# Fitting a nanobody to a TT1751-like protein

This site on the TT1751-like protein mixes hydrophobic helix surfaces with charged side chains and polar loops. A binder has to cover the nonpolar patches while compensating any polar groups it shields from water.

Target sequence: MHNNAKQASTTPADLSTNPPSPTTTMSKSVTNFTGQLVTFTTSVPYAEVITRLETALHKETSSAKWFPAMRAAKSKEDVEKALHDIIGNDDFIYFLQLPMHWVNFFKPGTGSVIVYVIGNPVIAQTMMVEDIRVAFNIPPRILVVGKENGQGTEIHYHLPSAVYAIDDNPALKTAALILDEKLEAFIRKITAESSM

Starting nanobody: QVQLQESGGGLVQAGGSLRLSCAASAALSDFVEMGWYRQAPGKERAAAAAAFSSGRTYAADSVKGRFTISRDNAKNTVYLQMNSLKPEDTAVYYCAAVGSRGWGRYYWGQGTQVTVSS

Predicted starting complex, target first:
């Protein structure tokens, strides 16, 4: 009868000090890390930023072709071919978007809000082969916010190298730093202001 | 088709310095990343230091403070200044690059031997 595990703040039978059994049980762990949020601010109006973003992502073709091609793919060569057929030698493809306009029902005047999920599975695999946990962050999510009265646009994203390289793995870190460079170049392209 | 040519390896005593050079057959602006990987005997190849198109740099913890990477865009050349060398720095050092239009595929040099004697 084991109900006499004393209420003495209440030391259960000290099993926490023993080595765990070889059989795996459910467990939880928490790892803290420091992320970085990147913000670009531009005077380019929201609608124009969206047009540039969707054009650069090949959204029309990608929406029609990408997920069917992935369901049919049986090799890395199939993935690479499908990607090249849609985006050529560009870096990023459109996956999906999450309209967030409903936030204005709770806070009027928030402005236009949308999230895009973009990426490149060939780039992604260079990091996922090092740490599969990268997968939940590796398609960058790009938050696009239109300022009130059409006075420009903000783009926000989590810096890849800050959210992927939780463990000390140089191959993962350098691959994530490459993605940092490519993502910044991409965002600069779609937010570029007129030289006037 | 991109060619990378390393030079500057050799034998040096512990505490000494070497400078490695990597000349690229293309402009450095064609690369999002150029850097140095090393393979010690019996170990896998690992990143030592890298330079990125933005001007940012990376160095592995084992070489921070001792190795400095730099670029000369006019000469299409990347340098690795290696100071305070230790016997554990003994390895074949490879220049490597990733194209700005590539999806993470590396170009590799032939490697140059660095040997640090105690």
């Amino acid at each position: 009868m084991h109900n006499n595990a004393k209420q003495a703040s209440t030391t259960p039978a000290d099993l926490s000090t023993n080595p765990p059994s070889p059989t795996t049980t459910m467990s939880k762990s928490v790892t803290n890390f420091t992320g970085q949020l990147v913000t670009f601010t531009t005077s380019v109006p929201y609608a124009e930023v969206i047009t540039r973003l969707e054009t650069a992502l090949h959204k029309e073709t990608s929406s029609a072709k990408w997920f069917p091609a992935m369901r049919a793919a049986k090799s890395k060569e199939d993935v690479e071919k499908a990607l090249h057929d849609i985006i050529g030698n560009d870096d990023f493809i459109y996956f999906l978007q999450l309209p967030m306009h409903w936030v204005n029902f709770f806070k009027p005047g928030t402005g236009s809000v949308i999230v895009y999920v973009i990426g490149n599975p060939v780039i992604a695999q260079t990091m996922m082969v090092e740490d599969i946990r990268v997968a939940f962050n590796i398609p960058p999510r790009i938050l696009v916010v239109g300022k009130e009265n059409g006075q420009g646009t903000e783009i926000h994203y989590h810096l890849p190298s800050a959210v992927y390289a939780i463990d000390d793995n140089p191959a993962l870190k350098t691959a994530a730093l490459i993605l940092d460079e490519k993502l910044e170049a991409f965002i600069r392209k779609i937010t570029a202001e007129s030289s006037m | 088709q991109v060619q990378l040519q390393e030079s500057g390896g050799g034998l040096v005593q512990a505490g000494g310095s070497l400078r490695l050079s990597c000349a690229a057959s293309a402009a450095l602006s064609d690369f999002v990343e150029m850097g140095w990987y090393r393979q010690a005997p019996g170990k896998e190849r690992a990143a030592a230091a890298a330079a990125f198109s933005s001007g940012r740099t990376y160095a592995a913890d084992s070489v921070k403070g001792r190795f400095t990477i730099s670029r000369d865009n006019a000469k299409n050349t990347v340098y690795l200044q290696m100071n305070s060398l230790k016997p554990e720095d003994t390895a074949v050092y490879y220049c490597a690059a990733v194209g700005s239009r590539g999806w993470g595929r590396y170009y590799w040099g032939q490697g140059t031997q660095v040997t640090v004697s105690s």

Residues are numbered sequentially along each chain, without antibody conventions. Initially, the nanobody's binding loops CDR1 and CDR2 meet the target helix around Ile178 and Glu181, while CDR3 reaches across to the target's Leu83 and Val122.

Each candidate makes replacements in the working design, the best sequence so far. All structures and effects on binding are computed, and none has been tested experimentally.

## 1. What do Arg56Tyr, Tyr58Asp and Gly102Leu do together?

The candidate ranks far below the starting design. It gives up Arg56's salt bridges to target Glu181 and Glu184 and Tyr58's packing along the helix. No reliable binding arrangement emerges, so the new contacts are unknown.

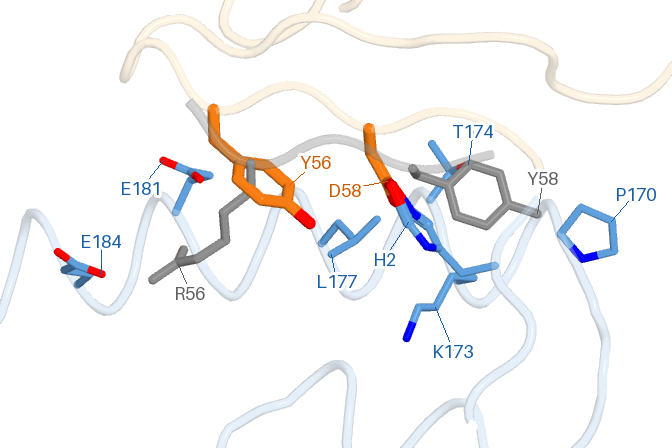
Tyr58Asp and Arg56Tyr, with old side chains gray, new ones orange, and target residues including Leu177, Glu181 and Glu184 blue. These views use one predicted model apiece and draw its polar contacts as dashes; only those that persist from model to model count as bonds in the text.

## 2. How does Ser54Phe fare?

It ranks lower. This CDR2 position keeps its backbone hydrogen bond to target Glu181 and gains packing against Glu181, Glu184, Ala185 and Arg188. That may not repay the loss of serine's side-chain hydrogen bond and of binder Val32's contact with target Ile178.

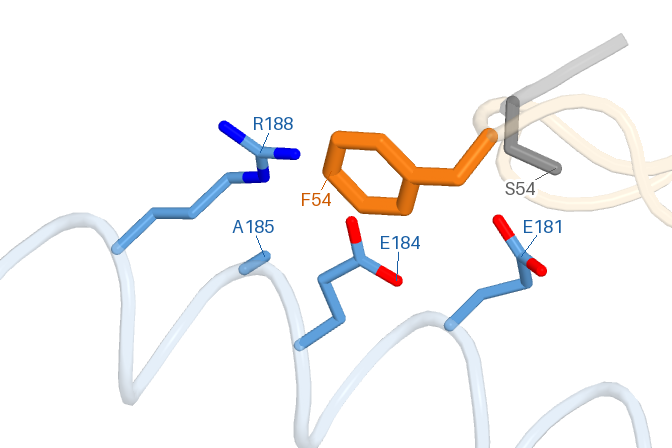
Ser54Phe beside target Glu181, Glu184, Ala185 and Arg188.

## 3. What follows from Val32Ile, Tyr58Trp and Gly102Tyr?

The combination is computed to be unfavorable. Ile32 in CDR1 adds contact with target Lys182, and Trp58 covers the same residues as tyrosine. However, position 102 loses its backbone hydrogen bond to Lys182, and binder Ser53 and Ser54 lose bonds to target Glu181, possibly outweighing the extra packing.

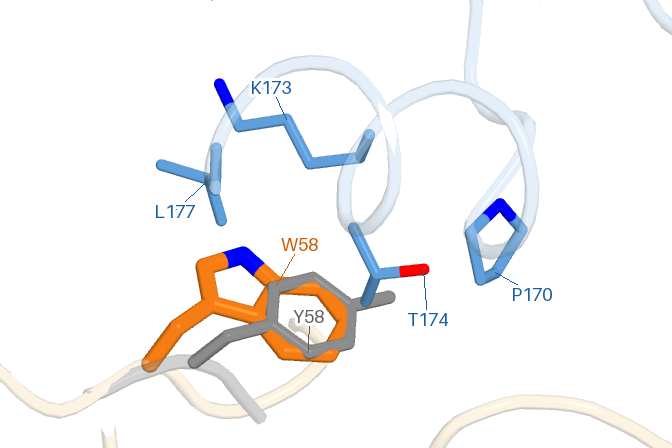
Tyr58Trp beside target Pro170, Lys173, Thr174 and Leu177.

## 4. What happens when Glu33Met accompanies Ser54Phe?

Predicted affinity is higher, and both replacements enter the working design. Phe54 packs as in candidate 2, while Met33 in CDR1 lies against target Ile178, as glutamate does. Since Ser54Phe alone ranks lower, Glu33Met makes the difference here, probably by removing a charge from a hydrophobic contact.

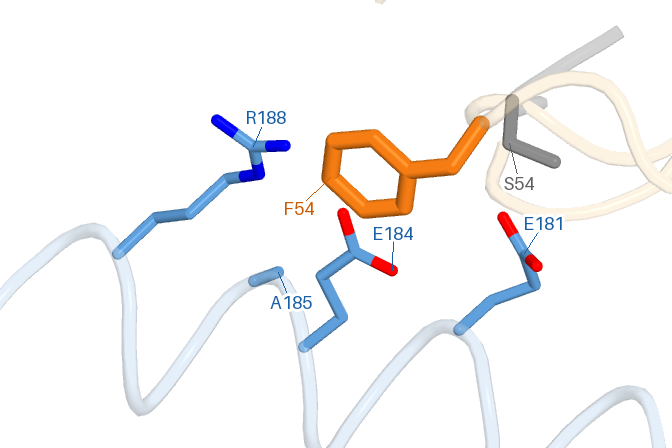
Ser54Phe with target Glu181, Glu184, Ala185 and Arg188.

## 5. What is the effect of Trp103Phe?

The candidate ranks below the working design. Phenylalanine in CDR3 still meets target Leu83, His84, Ile87 and Val122, but tryptophan's hydrogen bonds to the backbone of target Gly88 and Asp90 disappear. This patch seems to reward both a broad ring and a hydrogen-bond donor.

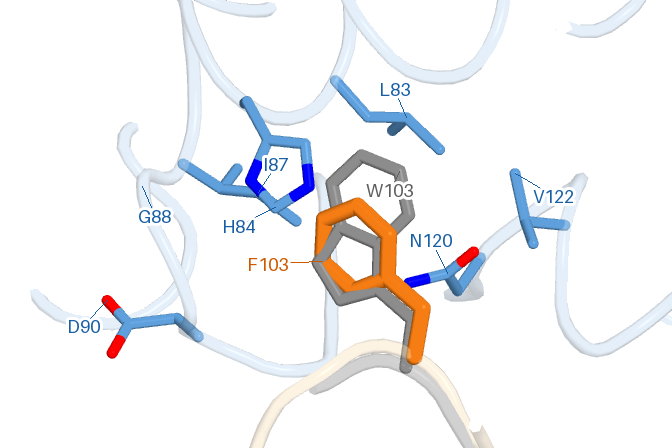
Trp103Phe among target residues including Leu83, Ile87, Gly88 and Asp90.

## 6. How does Phe52Leu compare?

It is computed to be favorable and is carried forward. Leucine keeps this CDR2 position against target Leu177 and Glu181 but leaves Ile178. Binder Arg56 gains packing on target Asp180, and binder Trp103 on target Ile123, suggesting that the smaller side chain lets the loops settle better.

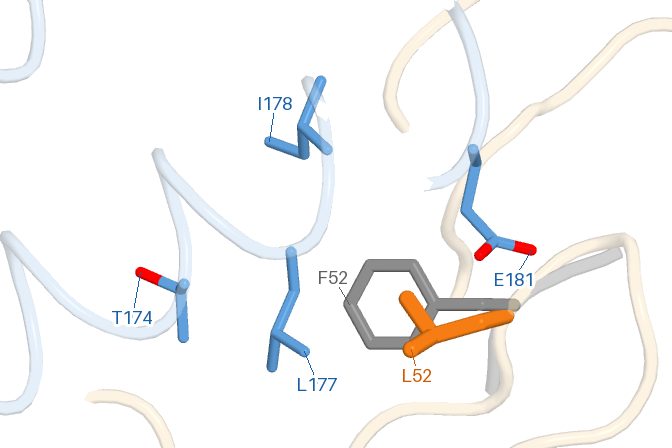
Phe52Leu near target Thr174, Leu177, Ile178 and Glu181.

## 7. What does Leu52Arg change?

Predicted affinity is much lower. Arg52 forms salt bridges with target Asp180 and Glu181 but abandons Leu177. Meanwhile, binder Arg56 loses Asp180, and binder Tyr58 loses target Lys173. The new charge appears to compete with an existing salt bridge while sacrificing hydrophobic contact.

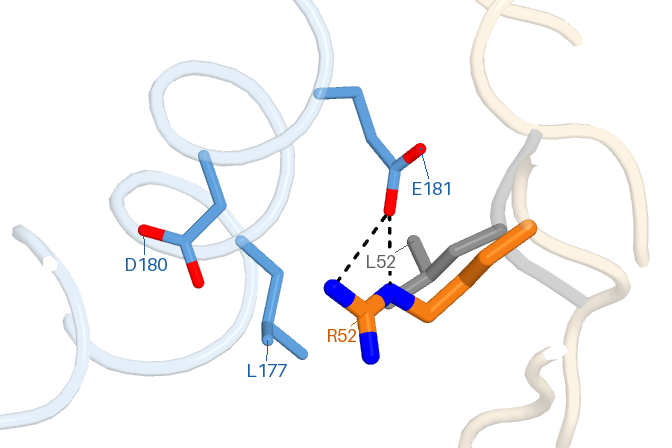
Leu52Arg near target Leu177, Asp180 and Glu181.

## 8. Where do Leu52Met and Tyr106Ser leave the design?

It ranks far lower. Met52 touches target Leu177 and Glu181 just as leucine does, whereas Ser106 in CDR3 loses tyrosine's contact with target Ile178. Uncovering Ile178 may be costly, as may methionine's flexibility, but their effects cannot be separated.

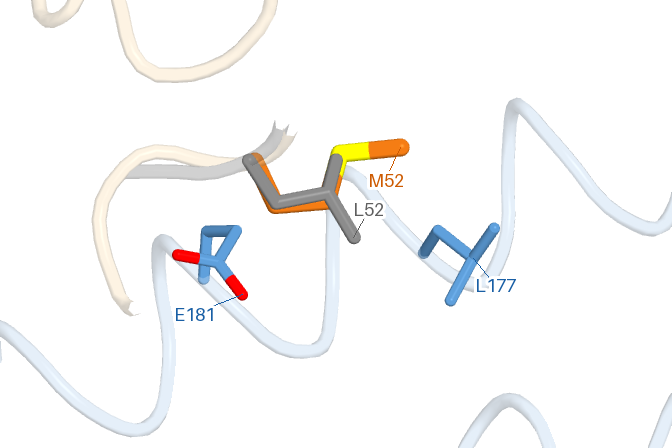
Leu52Met beside target Leu177 and Glu181.

## 9. How do Ser53Ile, Arg101Gly and Gly104Asn fare?

The candidate ranks higher, and all three join the working design. Ile53 in CDR2 trades hydrogen bonds to target Glu181 for packing. In CDR3, Gly101 replaces a loosely engaged arginine and makes a backbone hydrogen bond to target Lys182, while Asn104 gains contact with target Thr126.

Other backbone bonds shift too: binder Gly99 engages Lys182 as Ser100 and Gly102 release it, and Gly102 pairs with target Asn89. Glycine's flexibility may permit this rearrangement, though no single replacement can take the credit.

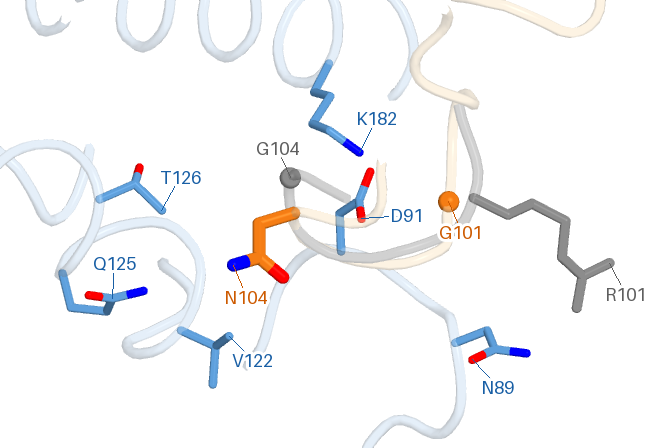
Arg101Gly and Gly104Asn near target residues including Asn89, Thr126 and Lys182.

## 10. What comes of Leu52Ser with Arg56Ala?

The pair is computed to be strongly unfavorable. Ser52 hydrogen-bonds to target Glu181 but loses Leu177, and Ala56 cannot maintain the salt bridges to target Asp180 and Glu181. Binder Ile53 and Phe54 also lose interactions with Glu181, suggesting a general loosening of CDR2.

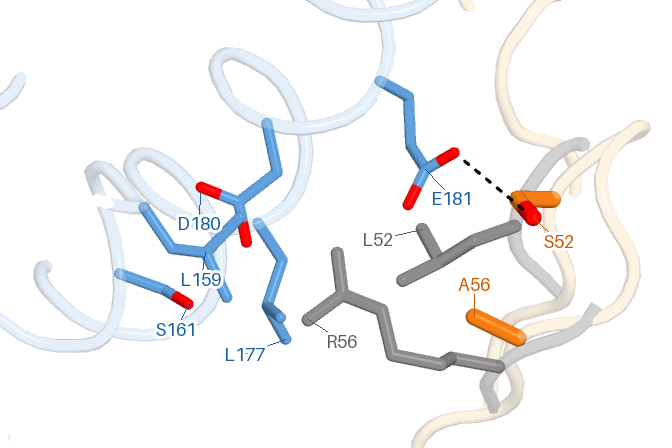
Arg56Ala and Leu52Ser near target Leu177, Asp180 and Glu181.

## 11. What does Arg56Ala do alone?

It ranks far lower. Arginine pairs with target Asp180 and Glu181, whereas alanine makes no lasting contact. With nothing else replaced, this is good evidence that the acidic patch favors a long, positively charged partner at position 56.

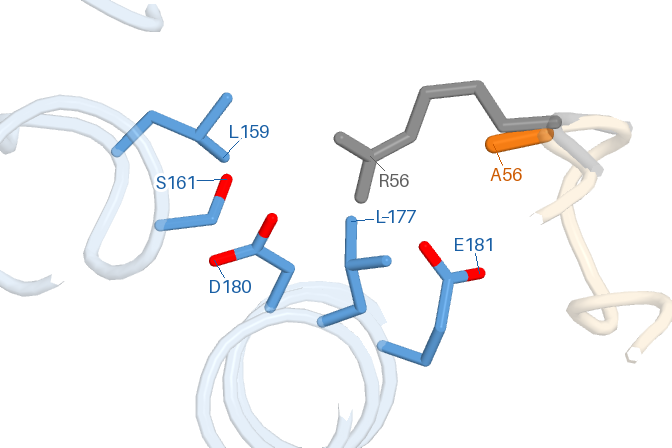
Arg56Ala with target residues including Asp180 and Glu181.

## 12. What is the effect of Phe54Tyr?

Predicted affinity is essentially unchanged, and Phe54 stays. Tyrosine covers the same target residues, Glu181, Glu184, Ala185 and Arg188, although the backbone hydrogen bond to Glu181 is lost. The added hydroxyl seems to offer no net benefit.

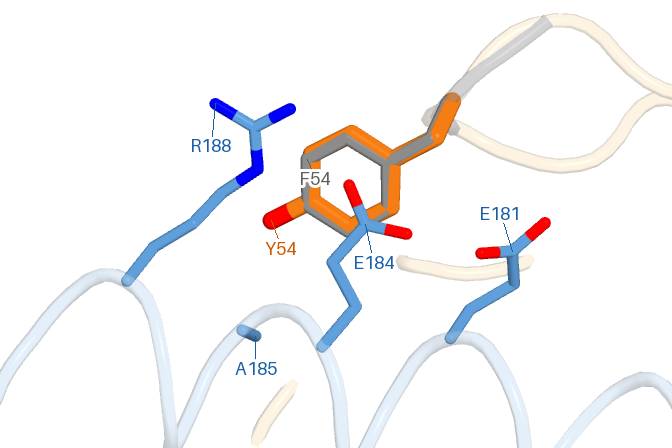
Phe54Tyr beside target Glu181, Glu184, Ala185 and Arg188.

## 13. How do Tyr58Arg and Gly101Gln compare?

Together they rank much lower. Arg58 loses target Thr174 and puts a positive charge near target Lys173, which may repel it. Gln101 gains a hydrogen bond to target Asp90 but gives up the backbone bond to target Lys182. Either replacement could be responsible.

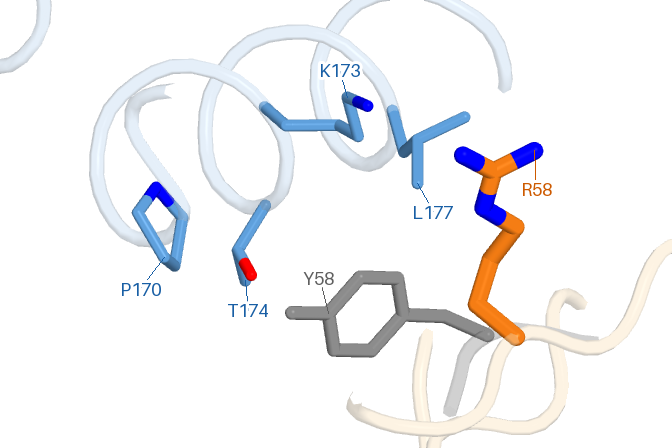
Tyr58Arg beside target Pro170, Lys173, Thr174 and Leu177.

## 14. What follows from Gly101Tyr, Gly102Gln and Tyr106Trp?

This set is computed to be unfavorable. Gln102 keeps the backbone bond to target Asn89 and adds packing there, and Trp106 sits more fully on target Ile178. Tyr101, however, only grazes the target and loses the bond to its Lys182, perhaps outweighing those gains.

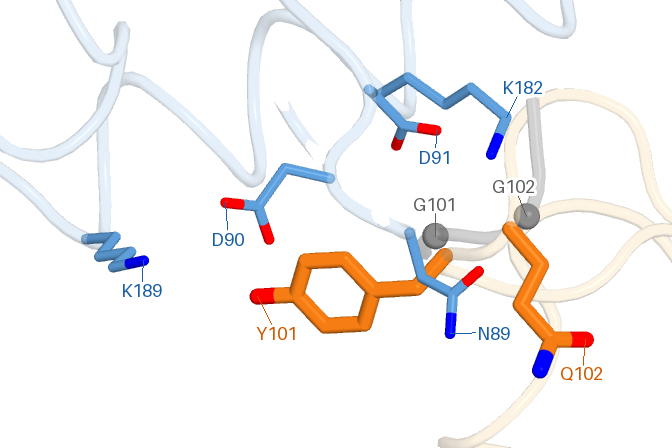
Gly101Tyr and Gly102Gln near target Asn89, Asp90, Asp91 and Lys182.

## 15. What do Val98Ala, Ser100Ala and Tyr106Asn change?

Predicted affinity is lower. Locally, little differs: Ala98 still meets target Ile178, position 100 remains peripheral, and Asn106 loses only a glancing contact. The cost may lie elsewhere in CDR3, where Gly101 and Trp103 lose backbone bonds to target Lys182 and Trp103 leaves target Ile87.

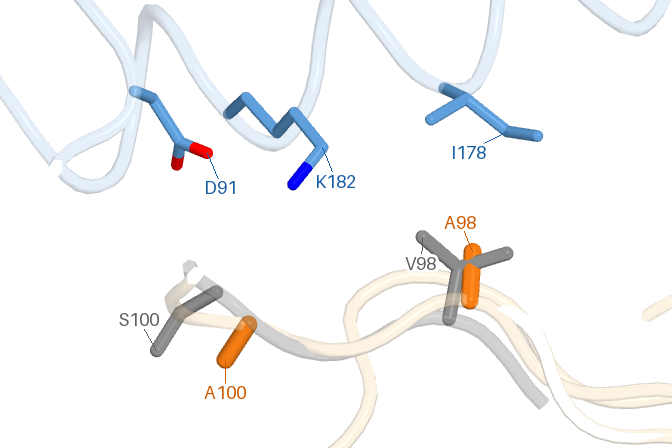
Val98Ala and Ser100Ala near target Asp91, Ile178 and Lys182.

## 16. How do Phe54Asn, Arg56Tyr and Tyr58Leu fare?

The candidate ranks far lower and cannot be placed reliably on the target. It removes the original rings at 54 and 58 along with the arginine serving target Asp180 and Glu181. Candidate 11 suggests that losing the arginine could be enough.

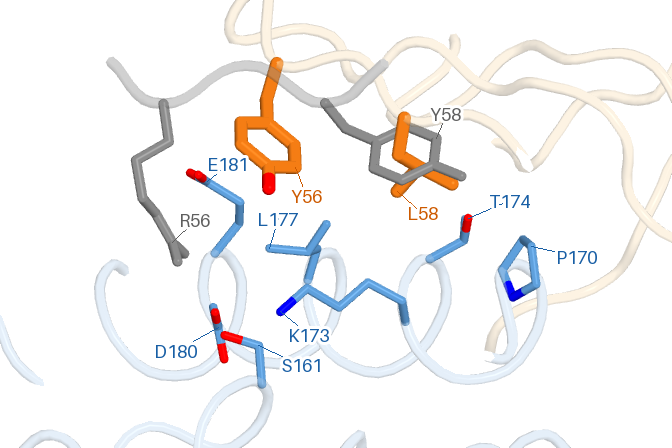
Tyr58Leu and Arg56Tyr near target Lys173, Leu177, Asp180 and Glu181.

## 17. What comes of Phe54Val, Val98Trp and Gly102Lys?

They are computed to be highly unfavorable, and the binding geometry is uncertain. Tryptophan may crowd target Ile178 where valine fits, Val54 offers less packing surface, and Lys102 may disturb the backbone pairing with target Asn89. These explanations remain conjecture.

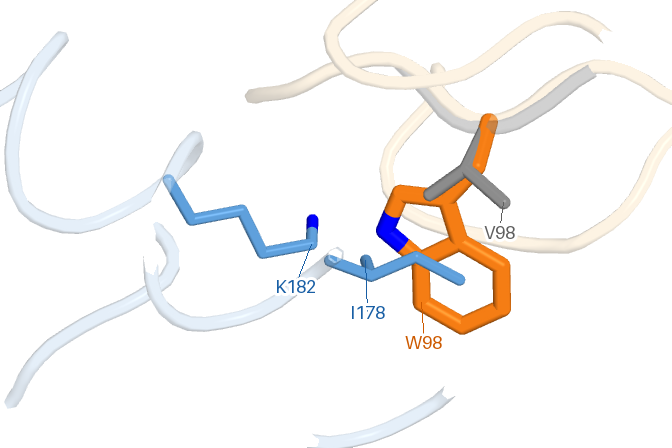
Val98Trp laid onto the working design's pose, beside target Ile178 and Lys182.

## The resulting design

Candidate 9 is the best overall and ranks far above the start. It carries Glu33Met, Phe52Leu, Ser53Ile, Ser54Phe, Arg101Gly and Gly104Asn.

Final sequence: QVQLQESGGGLVQAGGSLRLSCAASAALSDFVMMGWYRQAPGKERAAAAAALIFGRTYAADSVKGRFTISRDNAKNTVYLQMNSLKPEDTAVYYCAAVGSGGWNRYYWGQGTQVTVSS

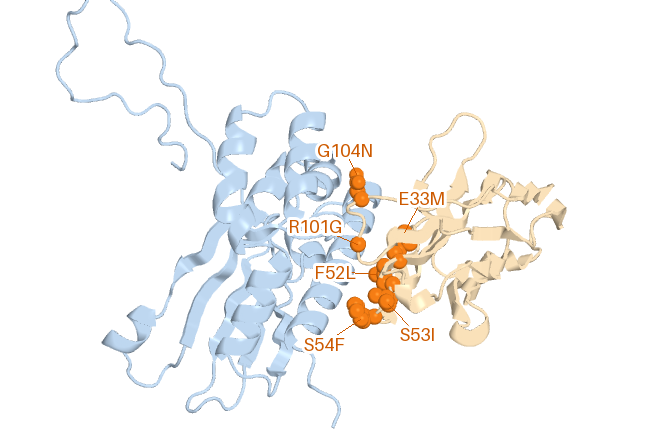
The final complex, with the target pale blue, the binder pale orange and side chains that differ from the start as orange spheres.

## What this target wants from a binder

The predictions favor two anchors: binder Arg56 against target Asp180 and Glu181, and binder Trp103 on the target's Leu83, Ile87 and Val122 patch, hydrogen-bonded to nearby backbone.

Around target Leu177 and Ile178, they favor moderately sized nonpolar side chains, namely binder Leu52 and Met33. Phenylalanine and tyrosine serve about equally at binder position 54. Combined replacements give less direct support for keeping Tyr58, Val98, Tyr106 and a glycine-rich CDR3 whose backbone reaches target Lys182 and Asn89.

The predictions argue against removing Arg56, shrinking Trp103, or placing arginine at 52 or glutamate at 33. Added bulk at 101 and 102 also looks risky, since extra packing may not repay a lost hydrogen bond.